# Minibinder design against a Chryseobacterium dinitrogenase iron-molybdenum cofactor biosynthesis domain-containing protein

Target sequence: MTKIIIPTNDRETIAIHIGRCLELAIYTLDKRNIIALEFAKRNHSQPDRKGATKKSGVDCGHQELIRLFADADQIMYYAMGKNLKKLLDQNSLPYQKVNSLYLTEIIKQFAKEI

Starting binder: SAAERRAEFHRLLGEVAAIEASFPPGDDVDRRFNREAVRLARLFPRTGDVALARREFEVFLAEEERRDRESQ

Here is the predicted structure of the unmutated complex.
């Protein structure tokens, strides 16, 4: 089974900035078939303030995302900040840039390619 | 070319995301930026015009900046 995560604010389209996403769409695929779709809400609602080197606010939000991303086979994103990208690399979590905005198009394209 | 214009449009949406990140956090602001990105993504294929999409975003951004100043 394959676990695909797509950030979303409206359960229809990808959140254009993954670090600001309100929810994660979690697709479970068996081969090319979508067999489950779940939505995980984020507990953290306070992204970083501009100009702050505050470690706790940024780290808490990003660490929450890392936990929610656990065991993902792919994390789709439109835009991602450098700090989160480094954290994904450090945790050996896979990610893929997409240019489609609709969740259904993104997951269908992924399923075609596997 | 069309491929070059599509790439330029996606760079514009990357700018939209970066600008969203400069605003104070809030469910409403994040939803509005996301809705704007979708609106631009529906407009661009019909026109092929990145400059138009940019001008449309600038109108949206001016209103968001006004909201941000008023919330200060």
């Amino acid at each position: 089974m394959t676990k695909i995560i797509i950030p979303t604010n409206d359960r229809e389209t990808i959140a254009i900035h993954i670090g600001r996403c309100l929810e994660l769409a979690i697709y479970t695929l068996d081969k090319r078939n979508i067999i489950a779709l779940e939505f995980a809400k984020r507990n953290h609602s306070q992204p970083d303030r501009k100009g702050a080197t505050k470690k706790s606010g940024v780290d808490c939000g990003h660490q929450e995302l890392i936990r929610l991303f656990a065991d993902a086979d792919q994390i789709m994103y439109y835009a991602m900040g450098k700090n989160l990208k480094k954290l994904l690399d450090q945790n050996s979590l896979p990610y893929q840039k997409v240019n489609s905005l609709y969740l259904t198009e993104i997951i269908k394209q992924f399923a075609k390619e596997i | 070319s069309a491929a070059e214009r599509r790439a330029e449009f996606h760079r514009l949406l990357g700018e939209v995301a970066a600008i969203e990140a400069s605003f104070p956090p809030g469910d409403d602001v994040d939803r509005r930026f996301n809705r704007e990105a979708v609106r631009l993504a529906r407009l661009f294929p019909r026109t092929g015009d990145v400059a138009l999409a940019r001008r449309e975003f600038e109108v949206f951004l001016a209103e968001e900046e006004r909201r941000d100043r008023e919330s200060q």

All structures and outcomes here are computed rather than measured, with the effect of each change judged from how a model scores the predicted interface.

## The second helix and positions away from the target

The first candidate makes the change D27→E at the start of the binder's second helix, where the aspartate rests against target L22. Its rank is about the same, so the starting design remains the parent, the design on which changes are tried. Glutamate keeps both the charge and the L22 contact, which probably explains the tolerance despite small adjustments around binder E20 and N34.

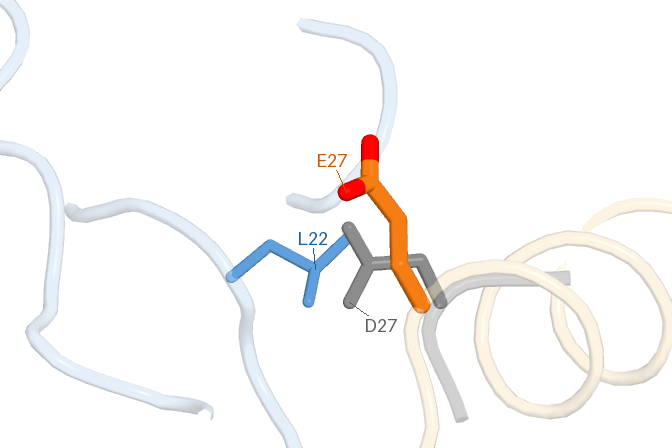
D27→E beside target L22, with the old side chain gray, the new one orange and target residues blue. Dashes in these pictures mark polar contacts in a single prediction; a bond that most other predictions lack is treated as absent in the text.

R6→S/E65→R alters the binder's first and third helices, at positions with no consistent target contact. The candidate is superior by the score and becomes the parent. Neither new residue engages the target, although binder E20 now lies against target R20. The effect may be indirect, through the binder's fold or charge distribution, and cannot be assigned to either change alone.

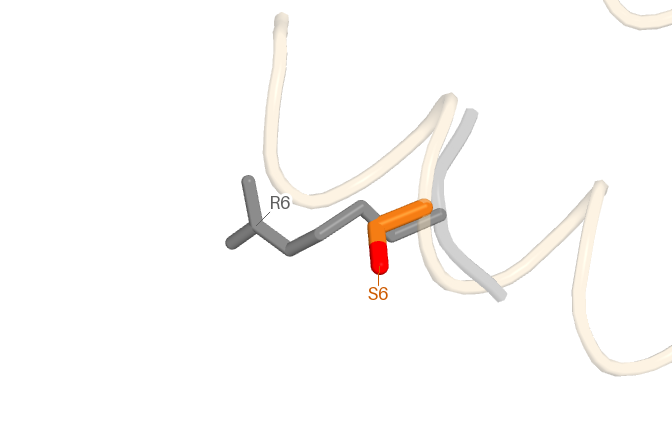
R6→S, with no target residue near enough to be drawn.

R31→L replaces a second-helix arginine that leans on target L22. Predicted affinity decreases, and the change is dropped. Leucine still meets L22 and adds target N9, while binder H10 stops packing against target Y78. In the starting model, the arginine hydrogen-bonds to the backbone of N9, so this site may prefer a long polar side chain, though that bond is not evident in the parent.

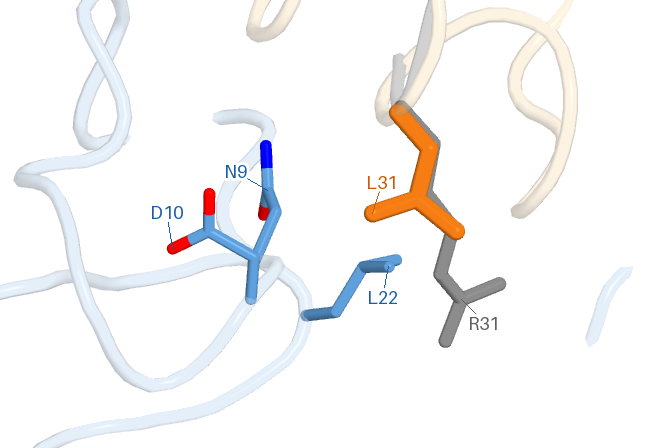
R31→L with target N9, D10 and L22.

## The first helix against target Y78 and H17

Binder H10 hydrogen-bonds to target Y78 and packs against both Y78 and N99. With H10→T, the candidate ranks far lower. Threonine only grazes those residues, and binder N34 loses its hydrogen bond to target N9. A short, branched side chain probably cannot supply the reach or the flat packing surface of the histidine ring.

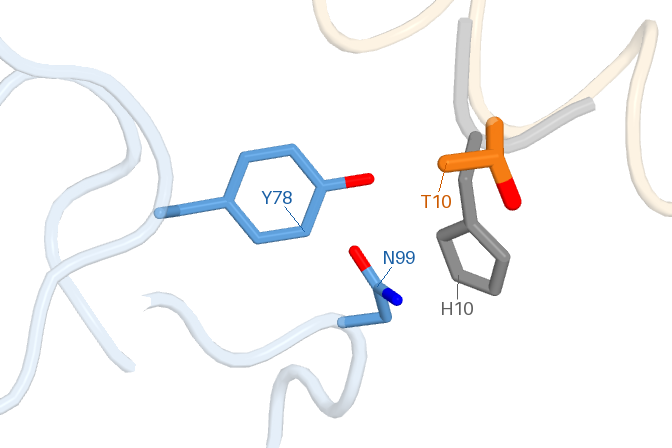
H10→T with target Y78 and N99.

A17→H enlarges a first-helix alanine that nestles against target I16 and H17. The result is markedly inferior by the score. The binder shifts, and its new histidine lies against target H17 and R20. Fresh polar contacts appear, including a salt bridge from binder E20 to target R20, but binder H10 loses its hold on Y78 and N99. The ring seems too large for the alanine's space.

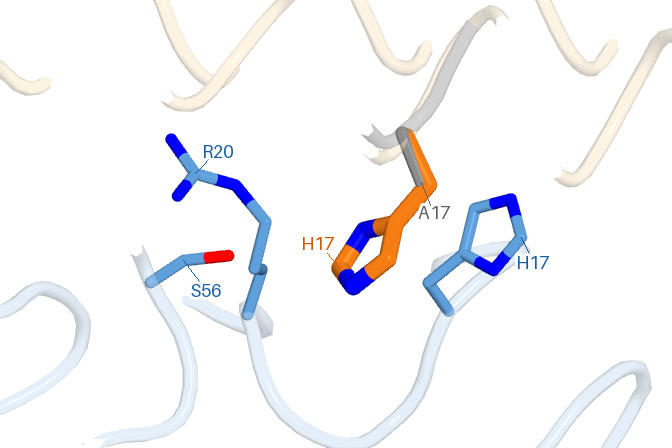
A17→H with target H17, R20 and S56, the old binder laid onto the new pose.

## The second helix against target Y102 and the N9–I16 loop

Farther along the binder's second helix, R42 hydrogen-bonds to target Y102. R42→T leaves the rank essentially level, and the parent stays. Threonine makes no lasting target contact, suggesting that the Y102 bond is dispensable. Binder A21 gains a backbone hydrogen bond to target R20, and binder H10 stops packing on Y78, so that particular loss need not be costly.

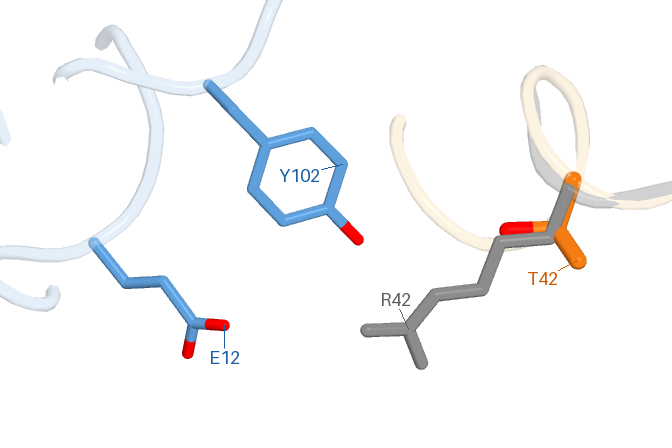
R42→T with target E12 and Y102.

N34→K changes a residue in the middle of the second helix that packs against target N9 and hydrogen-bonds to both N9 and T13. Predicted affinity falls sharply, and the model cannot place the binder with confidence. An amide can both donate and accept hydrogen bonds, whereas lysine only donates and brings a charge that this loop may accommodate poorly.

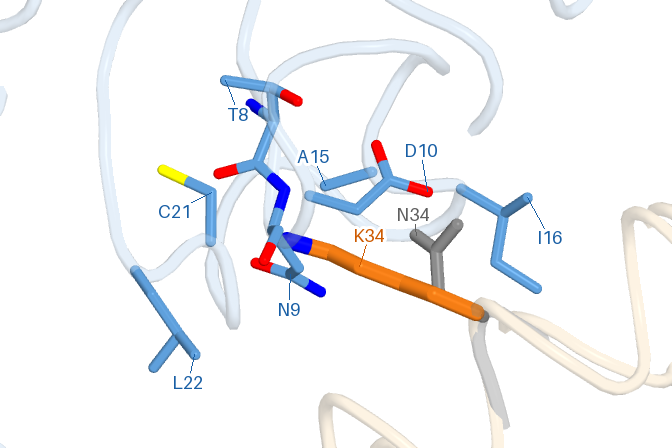
N34→K laid onto the parent's pose, with target T8, N9, D10, A15, I16, C21 and L22.

N34→W exchanges the same asparagine, with its bonds to target N9 and T13, for a large aromatic residue. This candidate ranks far below the parent and has no reliable binding pose. The indole probably crowds the loop, and its single hydrogen-bond donor cannot stand in for an amide.

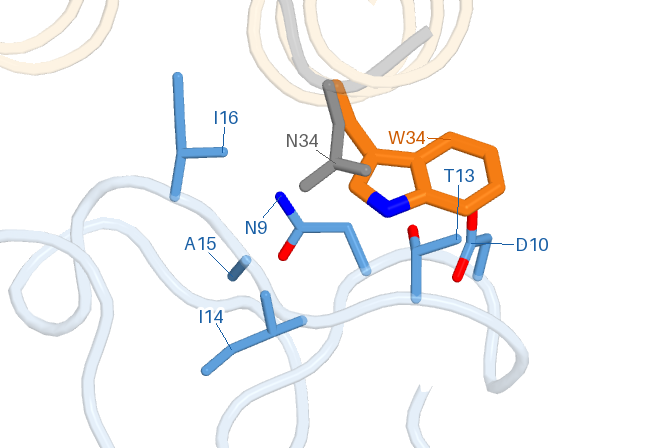
N34→W laid onto the parent's pose, with target N9, D10, T13, I14, A15 and I16.

## Packing sites on both helices

A17→M puts a flexible, nonpolar side chain where the binder's alanine meets target I16 and H17. By the score it is greatly inferior, and the arrangement of the complex becomes uncertain. Methionine might suit an isoleucine neighbor chemically, but together with the histidine result, this points to a lack of room.

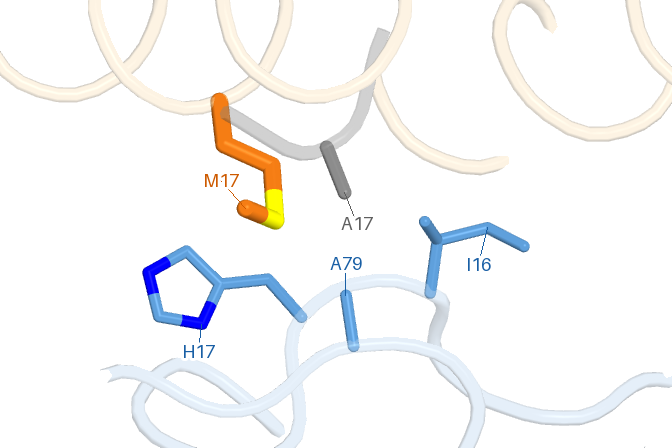
A17→M with target I16, H17 and A79.

D27→K/R31→H changes two binder residues that both rest on target L22. The candidate ranks much lower. Lysine scarcely reaches L22, histidine packs against target N9 and L22, and binder H10 again loses its packing on Y78. Removing the arginine may hurt as it did with leucine, and reversing a charge at the start of a helix may add to the cost, but the two effects cannot be separated.

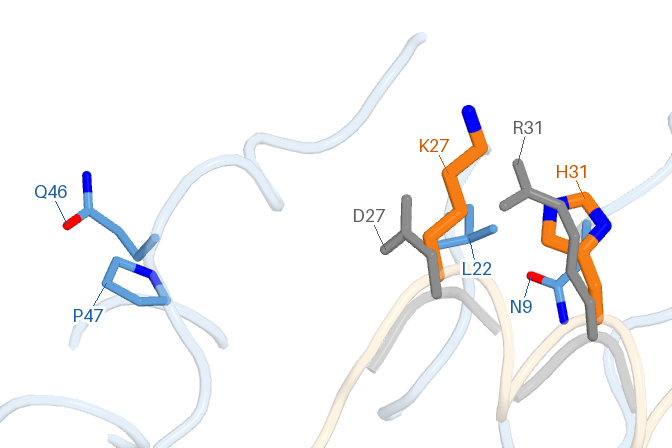
D27→K/R31→H with target N9, L22, Q46 and P47.

In the binder's first helix, L13 packs against target Y78 and L101. L13→S brings a large decrease in predicted affinity. No dependable pose emerges, plausibly because a small polar serine cannot cover the nonpolar patch formed by the tyrosine ring and the leucine.

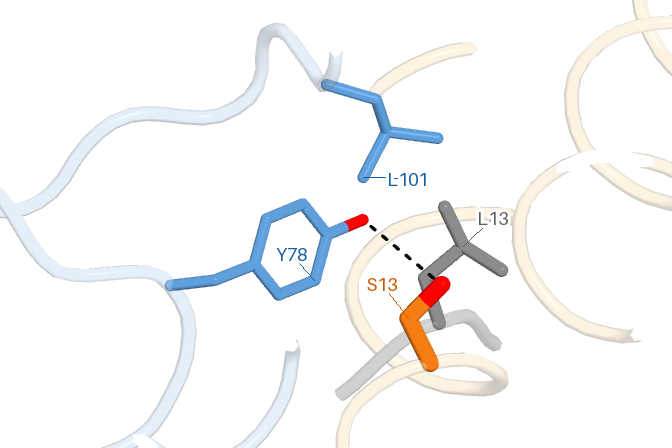
L13→S with target Y78 and L101.

H10→M/A17→V replaces both the binder histidine that engages target Y78 and N99 and the alanine against target I16 and H17. The pair is far inferior by the score, with no confidently docked structure. Methionine gives up the histidine's hydrogen bonding, and valine adds branching at an apparently tight site. Either or both could be responsible.

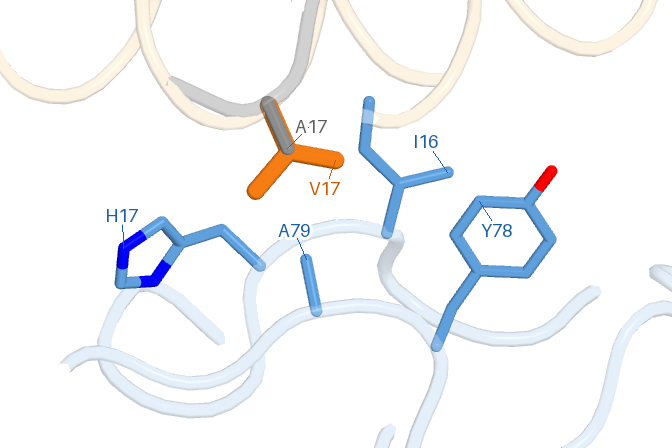
A17→V laid onto the parent's pose, with target I16, H17, Y78 and A79.

## Around target N9, R20 and Y78

N34→F puts a benzene ring in place of the binder amide that bonds to target N9 and T13. Its rank drops steeply, and the model again finds no convincing placement. Phenylalanine offers the loop no side-chain hydrogen bonds and, like tryptophan, may be too broad to fit.

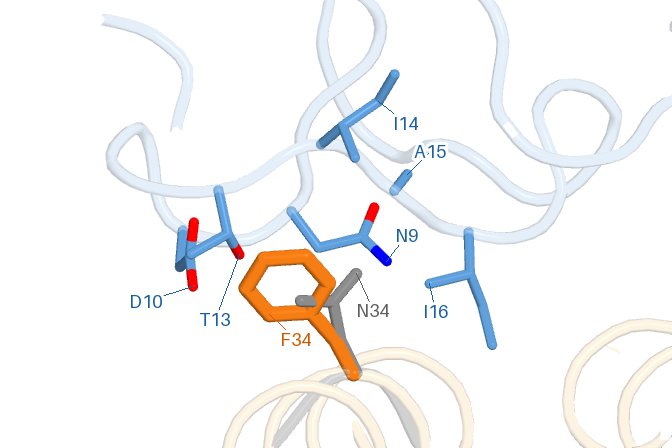
N34→F laid onto the parent's pose, with target N9, D10, T13, I14, A15 and I16.

V29→D introduces an acid early in the binder's second helix, where the valine only brushes target R20. Predicted affinity decreases greatly. The aspartate forms no salt bridge or other steady target contact. Binder N34 gains packing on target A15 and binder H10 loses packing on Y78, but these shifts hardly explain so large a drop. Another negative charge among binder D27, D28 and D30 may destabilize the helix.

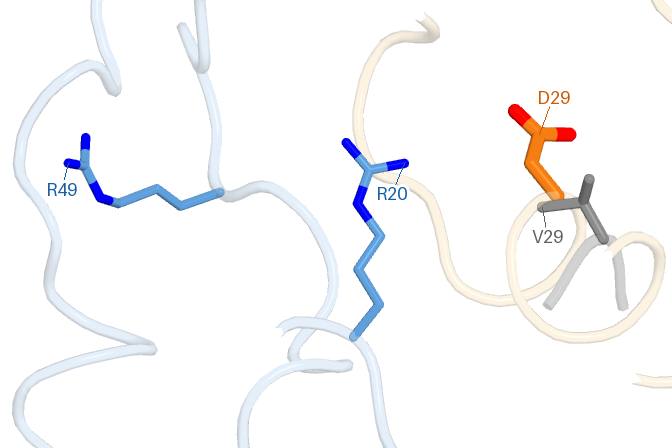
V29→D with target R20 and R49.

H10→E tries a carboxylate in place of the binder ring that bonds to target Y78 and packs on Y78 and N99. The candidate ranks far lower. Like threonine, glutamate makes only glancing contact with the two residues, and binder N34 loses its bond to target N9. Polarity alone appears insufficient, so the ring's combination of shape and hydrogen bonding is probably what counts.

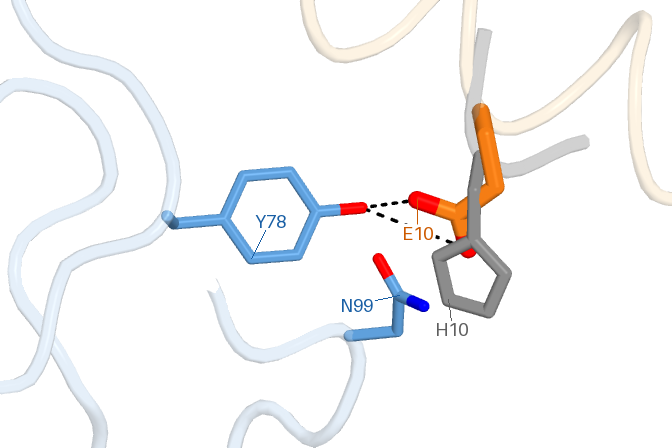
H10→E with target Y78 and N99.

N34→Q lengthens by one methylene the binder side chain that bonds to target N9 and T13. It is superior by the score and becomes the parent, carrying R6→S/E65→R with it. Glutamine keeps the T13 bond and the packing on N9, and adds packing on target A15. It trades the N9 bond for bonds to the backbones of target I14 and I16, which asparagine made in the starting model but not in its immediate parent. Binder D30 also gains a backbone hydrogen bond to N9. The extra reach likely seats the amide better in the loop, with a donor and acceptor pair that lysine and the aromatics lack.

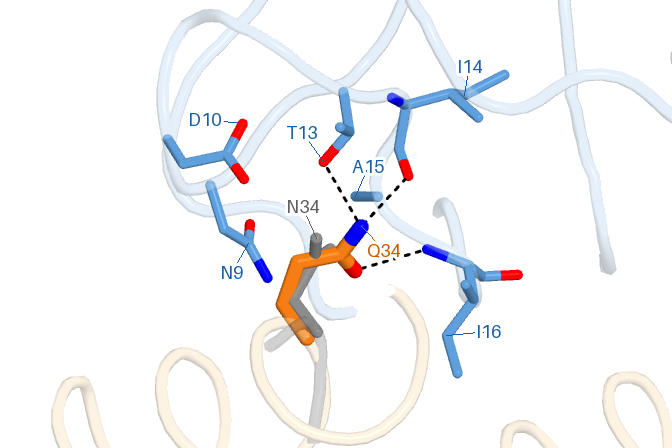
N34→Q with target N9, D10, T13, I14, A15 and I16.

E20→Q removes the charge from a first-helix residue that packs against target R20 and shares a backbone hydrogen bond with it. Predicted affinity increases, and the change is kept. Glutamine makes the same contacts, so they do not explain the gain. The glutamate had no salt bridge to R20 in the parent, and a neutral amide may be easier to bury close to binder D30.

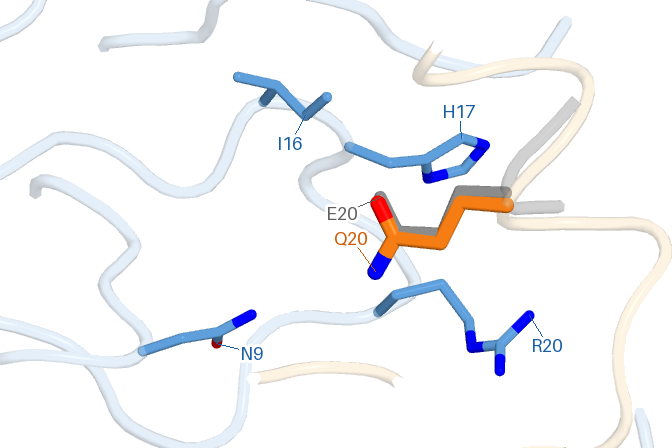
E20→Q with target N9, I16, H17 and R20.

## What the target asks of a binder

The best design carries R6→S/E20→Q/N34→Q/E65→R. It ranks far above the starting design, and its interface is predicted with confidence.

Final binder: SAAERSAEFHRLLGEVAAIQASFPPGDDVDRRFQREAVRLARLFPRTGDVALARREFEVFLAEERRRDRESQ

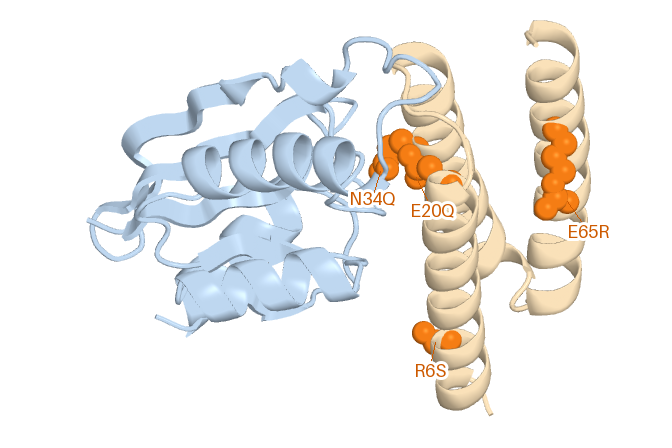
The whole final complex, with the target pale blue, the binder pale orange and side chains that differ from the start shown as orange spheres.

On the binder's first helix, the predictions favor histidine at position 10 against target Y78 and N99, a substantial nonpolar residue such as leucine at 13 against Y78, and a small alanine at 17 against target I16 and H17. On the second helix they favor an amide at 34, preferably glutamine, bonding to target T13 and the I14 and I16 backbones. Arginine is preferred at 31, where in the final model it packs on target L22 and bonds to the N9 backbone.

Target R20 is held by a salt bridge from binder D30 and by backbone hydrogen bonds involving binder Q20, A21, F23 and P24, with glutamine favored over glutamate at 20. Binder V16 and A37 cover target I16, V38 meets target T13, and A41 meets target L101, although these four positions and D30 are untested. Position 27 accepts either acid, and 42 tolerates threonine.

The predictions argue against bulk at binder position 17, serine at 13, threonine or glutamate at 10, leucine at 31, and lysine or large aromatics at 34. They also disfavor aspartate at 29, despite the nearby target arginine. Overall, they favor close-fitting side chains and neutral, well-placed hydrogen-bonding groups over added bulk or charge at the interface.